# Side-chain changes in a minibinder against an anthranilate synthase domain

The starting design was a 93-residue minibinder aimed at an anthranilate synthase component I N-terminal domain-containing protein from a Gammaproteobacteria bacterium.

Target: MSQQRIPISVEILADMETPLSVFKKLGNKPFSYLFESVEGGEKWARYSLIGLPSSTVIKVYKNTIQIYEDGQIVEEVTSQDPLKFIEEYQEDINVKLNDELPAFTGGLVGYLGYDCIRYIEPKLSSSNLPDPLGTPDALFMVSEEVAVFDNLHNKLHLIVLSKSESEKDIARAEERLRDLSDKLNHPLIPENSEEITDPVTEKDFISGFGEKEFKQS

Starting design: MITLREALRLLLEYDPDAPITVVLGQQPPLPLEEARERYRRAFERLEGAEVREFDGESSRGRRAAVVYARTPERATLVVHYDNGSIMFLAKRR

Computed backbone of the complex, before any changes:
Amino acid sequence: MSQQRIPISVEILADMETPLSVFKKLGNKPFSYLFESVEGGEKWARYSLIGLPSSTVIKVYKNTIQIYEDGQIVEEVTSQDPLKFIEEYQEDINVKLNDELPAFTGGLVGYLGYDCIRYIEPKLSSSNLPDPLGTPDALFMVSEEVAVFDNLHNKLHLIVLSKSESEKDIARAEERLRDLSDKLNHPLIPENSEEITDPVTEKDFISGFGEKEFKQS
Amino acid sequence: MITLREALRLLLEYDPDAPITVVLGQQPPLPLEEARERYRRAFERLEGAEVREFDGESSRGRRAAVVYARTPERATLVVHYDNGSIMFLAKRR
Repeated sequence: MSQQRIPISVEILADMETPLSVFKKLGNKPFSYLFESVEGGEKWARYSLIGLPSSTVIKVYKNTIQIYEDGQIVEEVTSQDPLKFIEEYQEDINVKLNDELPAFTGGLVGYLGYDCIRYIEPKLSSSNLPDPLGTPDALFMVSEEVAVFDNLHNKLHLIVLSKSESEKDIARAEERLRDLSDKLNHPLIPENSEEITDPVTEKDFISGFGEKEFKQS
Repeated sequence: MITLREALRLLLEYDPDAPITVVLGQQPPLPLEEARERYRRAFERLEGAEVREFDGESSRGRRAAVVYARTPERATLVVHYDNGSIMFLAKRR
């Protein structure tokens, strides 16, 4: 079993924020996401999930699974059943449960593309052609920093998963949370708004259940 | 009992050309019937929703509550395993 990861969180009154404004302030960079209208539990009440940039990304190309850390491949695996690999990867993420937190405190977030049918109906997808665009069949972010927006009560939970249960890693997660809280409360003057010159195709990766498009670029 | 692969076929039937968005996380374990009821109630509040429920099983034999909901605008599948692991899978028109 991997080391246990501890969700460290703060709750913020978010009267002046929306899911989109939080996403613009803390996310909207490669390997971030915005999901709206996720499980509410009450009268159509909606939670929105805002994923801050993920350092760990899993890309699936046919039977090859590549795991990236900070943009570098750190593991490559061949699998006859990539869906099973992903299912097992998620089960092996060892997050300490906390019943005072929102239902989602981090985990795998991503997409299964059209070519994923080969994992569901192998017979139908046995003929493969080159993919000139290099698009993965599936992409998952290991989401470790999440903002959960409670649209019913205008509350925001900022959540950071520690790397481990060690005191040092918990303290690092607490420091990160303070930095994120400060960032949310202090609008920054764009120092180089015209100098967003390193477009990473994944920085447009936004996914949502209702009002947002899932982008694959 | 259905598997994750069989449950995914429901989403493919909704709109075979659209990608499936996936969110996987964890919650404190619930009795599966309670989890099923929670998701059914939430989804039945959606306008025009058609809701279906199944008993599911993972590749490692974990039991799950499976709830599928579709509206004219989207389809959503929730798989809530007995150890608290959860998959949310969705398609949008």

Binder residues I20, V22 and L24, in and just before strand 1, paired through their backbones with target L112, G110 and L108. Helix 1 laid L8 and L12 against a hydrophobic patch formed by target L112, I117 and I120, while R5 made a salt bridge to target D81. Binder R60 faced the acidic target residues E88, E91 and D92.

All structures and binding effects here came from calculation, with no measurement behind them. Each mutant was made from, and compared with, the best design so far, called the incumbent. Residues belong to the binder unless labelled as the target's.

## R38E

R38, in helix 2, grazed target E39. Glutamate was predicted to be advantageous, and this mutant became the incumbent. E38 only brushed target G41, but the binder shifted and L4 gained packing on target L83. The local contacts did not explain the improvement.

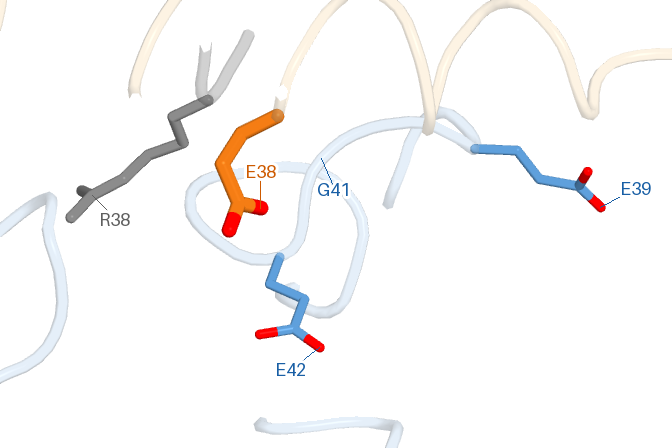
R38E near target E39, G41 and E42, with the old side chain gray, the new one orange and target residues blue. Only one of the repeated predictions is pictured each time, with dashes for its possible hydrogen bonds; the discussion ignores those that don't recur across predictions.

## Q26S

Q26, in strand 1, rested on target L97. Serine was predicted to be tolerated, with no clear gain, so the incumbent stayed. S26 leaned on target V95 instead, perhaps trading one modest contact for another.

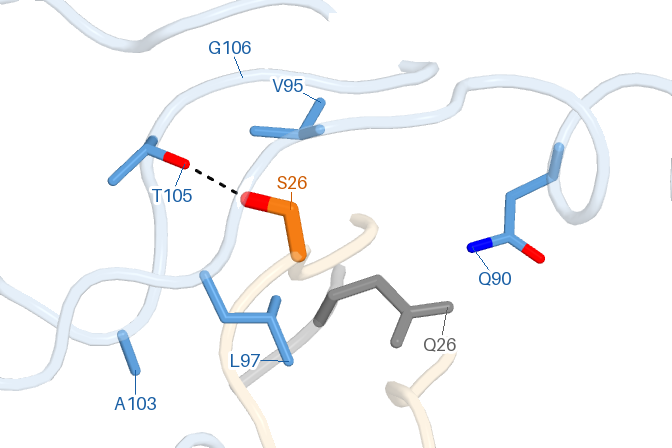
Q26S beside target V95, L97 and T105.

## Q27R

Loop residue Q27 lay against target A103. By the model, the mutant was about as likely to bind as before, and it was not kept. R27 also reached target F209, but losses in helix 1 may have offset that.

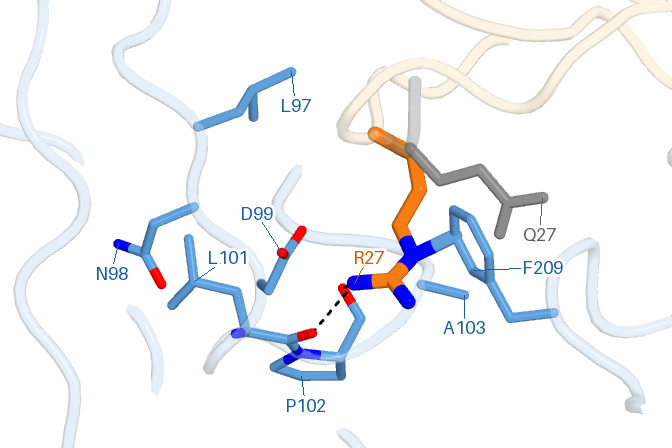
Q27R with target A103 and F209.

## L30I and F88R

Loop residue L30 had no lasting target contact, and F88 in strand 5 skimmed target V38. The pair was expected to make little difference and was set aside. Neither new residue held onto the target, consistent with peripheral positions.

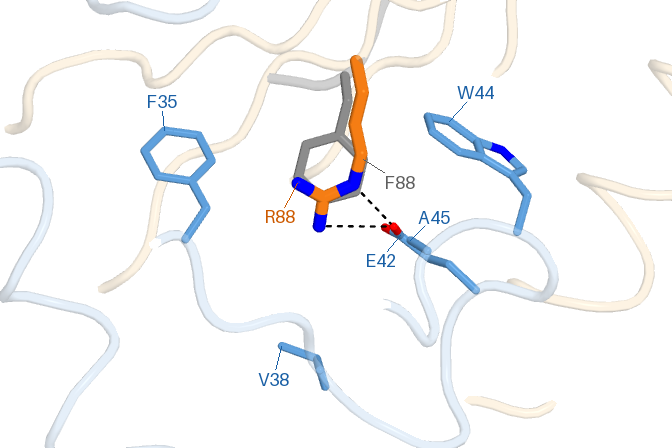
F88R near target F35, V38 and W44.

## R92T

R92, in strand 5, packed against target I206. The model tolerated threonine without favoring it, leaving the incumbent in place. T92 lost the contact, which was apparently dispensable.

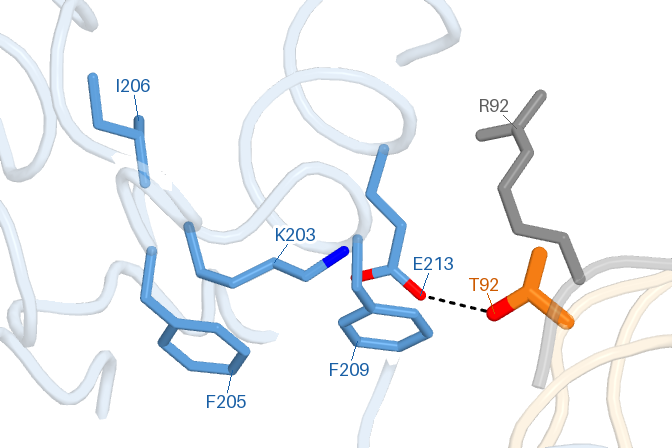
R92T near target I206 and F209.

## Q27P

Proline replaced Q27, the loop residue resting on target A103. This was expected to hurt, and it was dropped. P27 left target A103 and hardly reached target L97. Its ring may have restricted the loop in a way that glutamine and arginine did not.

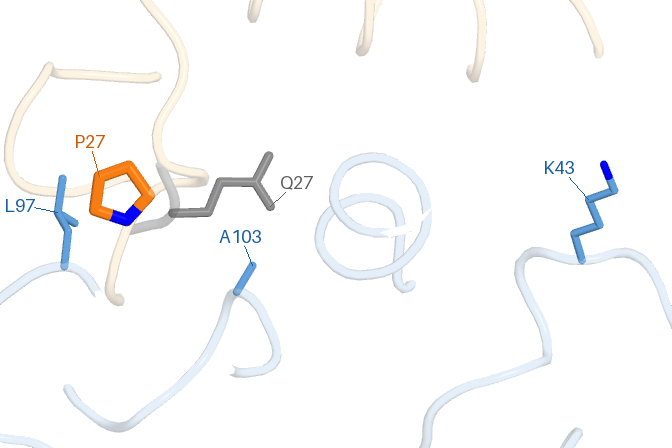
Q27P with target L97 and A103.

## R5L and G25A

R5 in helix 1 bridged to target D81 and hydrogen-bonded to the backbone of target Y119, while G25 in strand 1 lightly met target Q90 and F104. The resulting mutant was less likely to bind, by the model. L5 packed on target L83 and I120, and A25 on target F104. Losing arginine's polar bonds was a plausible cost, though either change could have been responsible.

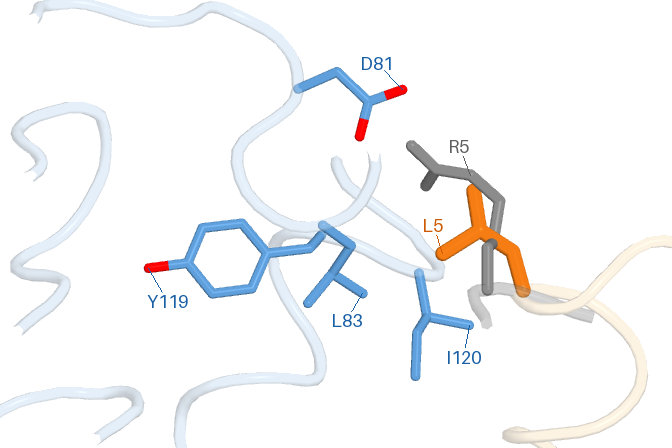
R5L among target D81, L83, Y119 and I120.

## T3K, V22Y and Q27T

V22 paired with target G110 and packed on target L112 and F140. In the loops, T3 grazed target E87 and Q27 touched target A103. Together the changes were predicted to be damaging. Y22 kept the backbone bond and target F140 but lost target L112, possibly through excess bulk. K3 made no stable contact and T27 stayed on target A103, with no change tested separately.

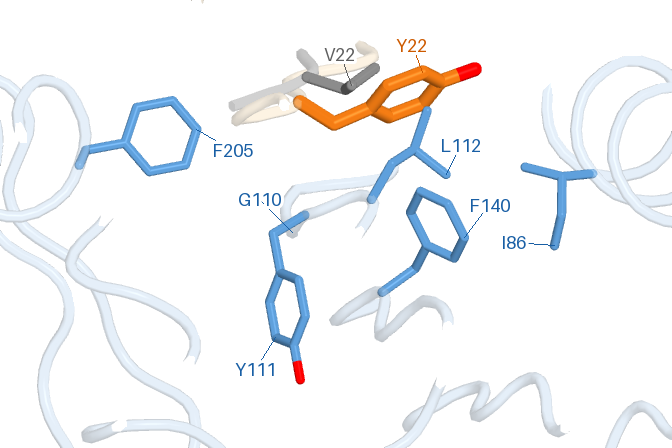
V22Y beside target G110, L112 and F140.

## A18V and V22H

Loop residue A18 brushed target Y114, and V22 sat in the paired strand against target L112 and F140. The model expected this combination to hurt. V18 drew clear of the target, and H22 lost both the packing and the backbone bond to target G110. A polar ring probably suited this hydrophobic site poorly, although A18V may have contributed.

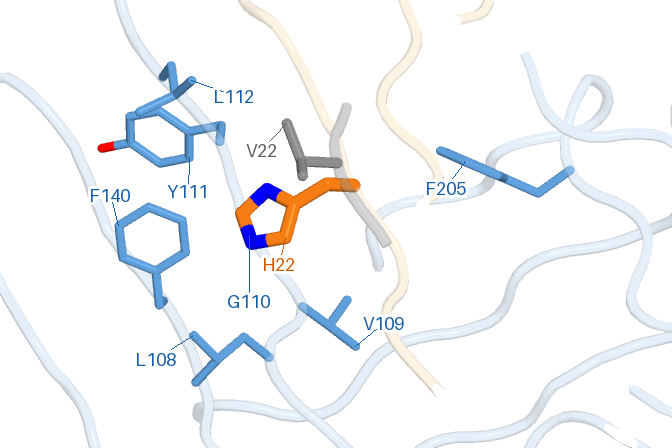
V22H near target G110, Y111, L112 and F140.

## V22L, P28A and L30V

Alongside V22, with its contacts on target L112 and F140, this mutant altered P28, which touched target D99, and the free loop residue L30. Binding became less likely, by the model. L22 retained the strand pairing but lost target L112, A28 barely reached the target, and V30 stayed clear. Poorer fit at position 22 or a looser loop could each have been the cause.

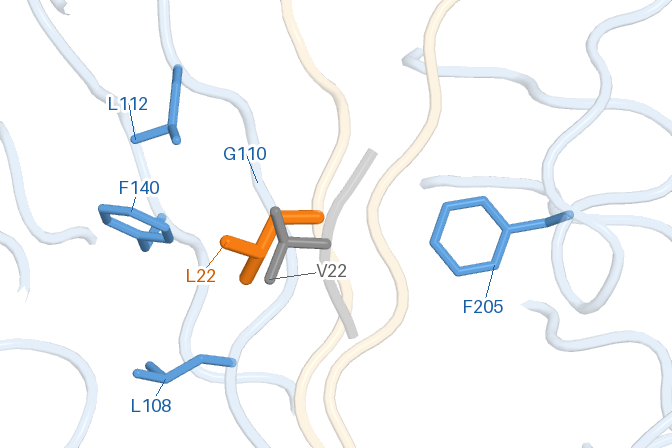
V22L with target G110, L112 and F140.

## L11M, P19E and Q26S

L11 in helix 1 had no persistent target contact, loop residue P19 packed on target Y114, and Q26 lay on target L97. The set was expected to help, and all three changes entered the incumbent. M11 remained off the target, while E19 skimmed target Y111 through Y114. S26 kept target L97 and gained a backbone hydrogen bond to target T105. Since Q26S alone had been neutral, the gain probably involved the other changes.

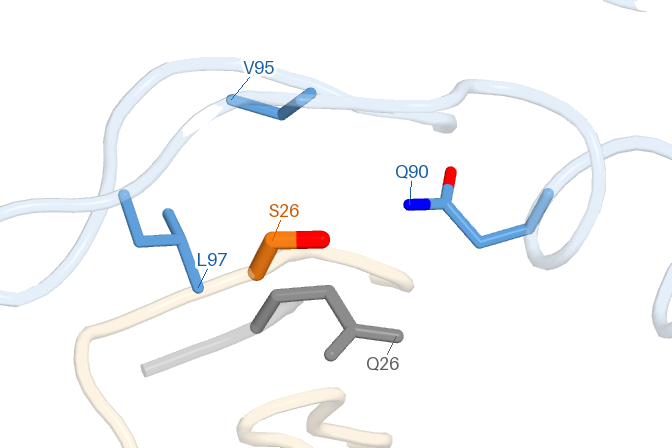
Q26S with target Q90, V95 and L97.

## Q27R and R74T

Q27 still rested on target A103, and R74 in strand 4 grazed target S207. This mutant was more likely to bind, by the model, and both changes were carried forward. R27 stayed on target A103 and T74 had no lasting contact. In the shifted pose, S26 paired backbone to backbone with target T105 and P29 met target L97. The extended pairing may have helped, but neither change could be credited alone.

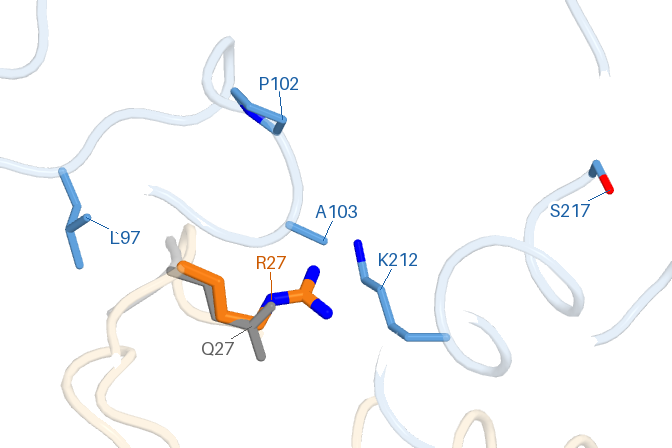
Q27R near target L97, P102 and A103.

## F43N

F43, in helix 2, made no stable contact with the target. Asparagine was predicted to be severely damaging. N43 made none either, yet the binder moved and S26 lost its bonds to target T105. The phenylalanine may have supported the binder's own fold, which a small polar residue would do poorly.

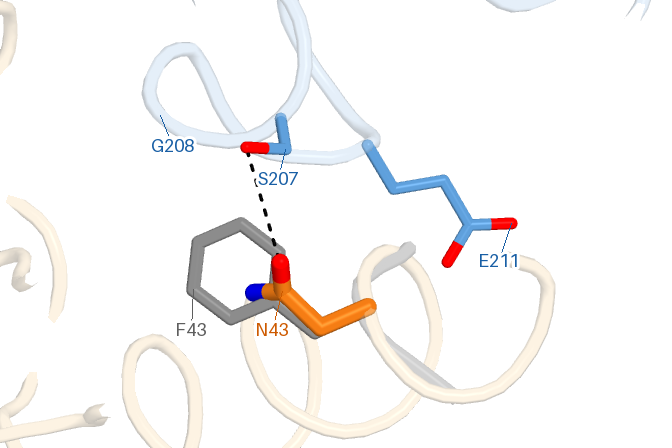
F43N with target S207, G208 and E211.

## E38F

In the incumbent's pose, E38 in helix 2 packed on target Q216. A large loss was predicted for phenylalanine. F38 moved to target G208, S26 came away from target T105, and L8 left target C116. As glutamate had also beaten arginine, its negative charge or smaller size may have favored a better placement.

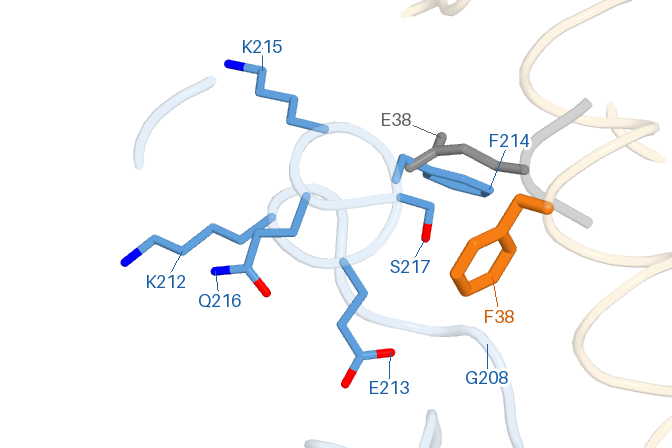
E38F near target G208, K215 and Q216.

## V22I

V22 still paired with target G110 and packed on target L112 and F140. Even the similar isoleucine was expected to hurt. I22 retained all these contacts, but the pose shifted, costing S26 its pairing with target T105 and helix 1 some packing. This isolated change suggested little room beyond valine, in keeping with the earlier mutants carrying larger residues here.

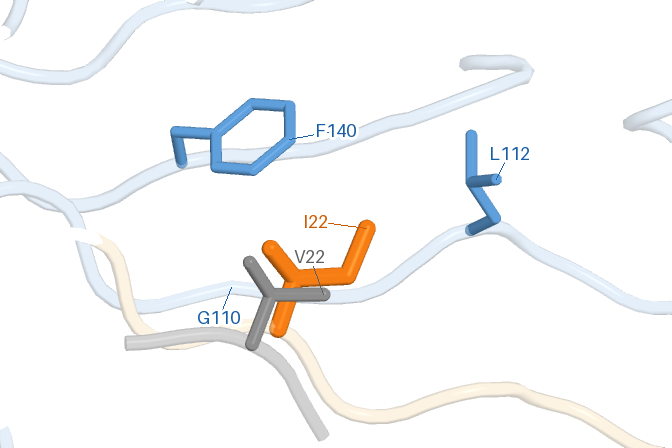
V22I against target G110, L112 and F140.

## D17P

Loop residue D17 lightly touched target Y114. Proline was predicted to be tolerated but no better, and it was not adopted. P17 packed on that tyrosine, a gain perhaps cancelled as P29 left target L97 and R60 lost packing on target E91.

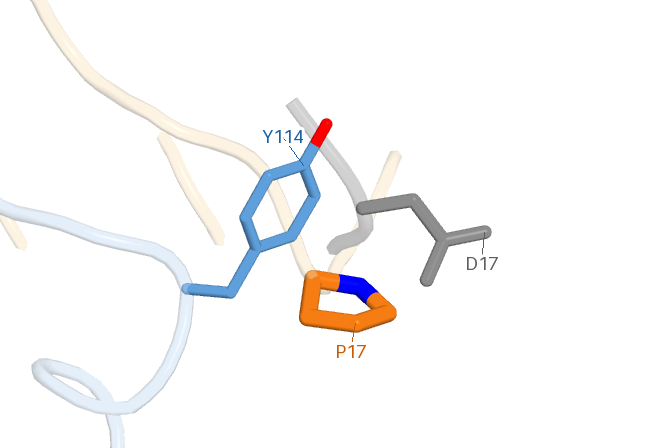
D17P beside target Y114.

## G25N, S26V and A42S

G25 lay close to target Q90, F104, G106 and G107, and S26 bonded to target T105 and packed on target L97. A42 in helix 2 brushed target K215. The mutant was far less likely to bind, by the model. N25 bonded to the backbone of target A103, S42 met target W44, and V26 packed on target V95 and L97, but the bonds to target T105 disappeared. Crowding at the strand's end was a possible cause, though the changes were not separated.

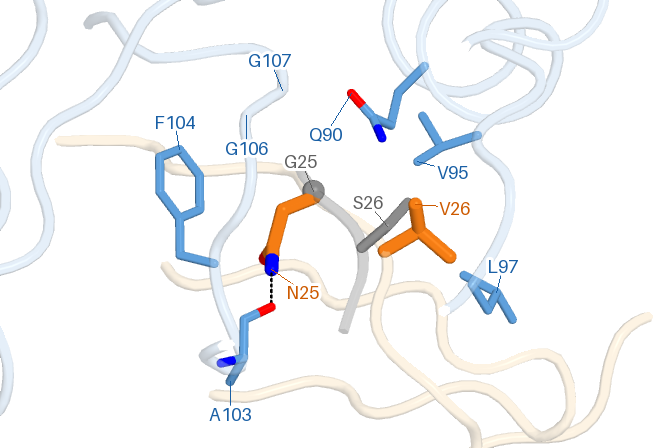
S26V and G25N among target V95, L97, A103 and F104.

## E19I

Loop residue E19 formed a salt bridge with target K203 in the incumbent. Isoleucine was expected to hurt greatly. I19 packed on target Y111, but the salt bridge was gone and L4 slipped from target I86 and E87. Hydrophobic packing apparently could not replace the charge pair.

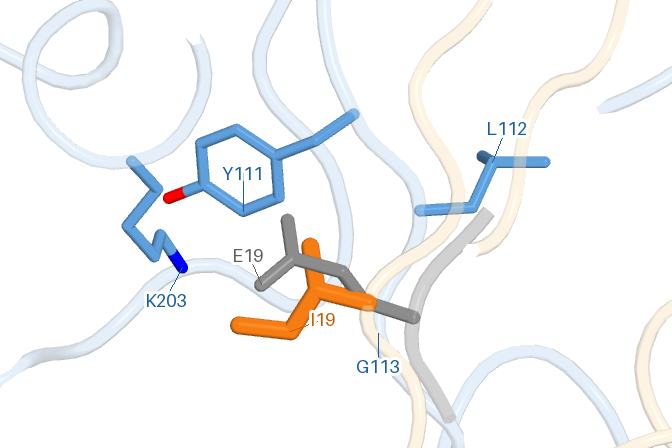
E19I with target Y111 and K203.

## The final design

The best design was the incumbent established by Q27R and R74T, which also carried R38E, L11M, P19E and Q26S. It was predicted to be far more likely to bind than the start, with a confidently modelled interface.

Final design: MITLREALRLMLEYDPDAEITVVLGSRPPLPLEEAREEYRRAFERLEGAEVREFDGESSRGRRAAVVYARTPETATLVVHYDNGSIMFLAKRR

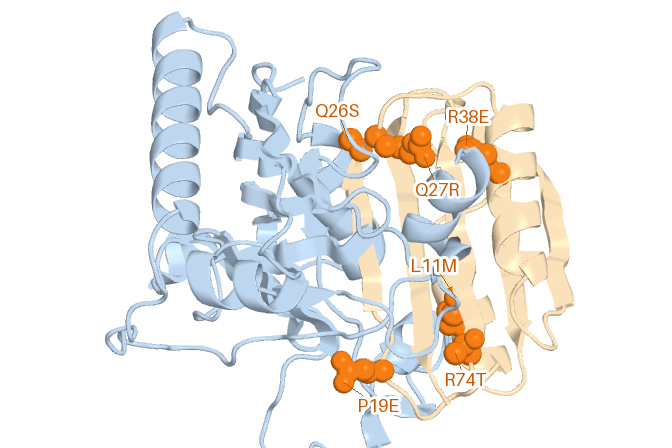
The final complex, with the target pale blue, the binder pale orange and side chains that differ from the start as orange spheres.

## What this target wants

The predictions favored a strand paired with target L112, G110 and L108 through binder positions 20, 22 and 24, extended to target T105 by position 26. Valine fitted best at 22, flanked by hydrophobic V23 and L24. The best design kept glycine at 25 and serine at 26, although their separate benefits were not established. Glutamine or arginine served at 27.

Beside the strand, L4, L8 and L12 covered the target's hydrophobic surface around L83, L112 and I120. Complementary charges bordered this core: E19 against target K203, R5 against target D81, and R60 against target E91 and D92. In helix 2, the model preferred glutamate at 38 and phenylalanine at 43.

The predictions argued against larger residues at 22, proline at 27, hydrophobic replacements for E19 or E38, and a small polar residue at 43, even though that position made no stable contact with the target.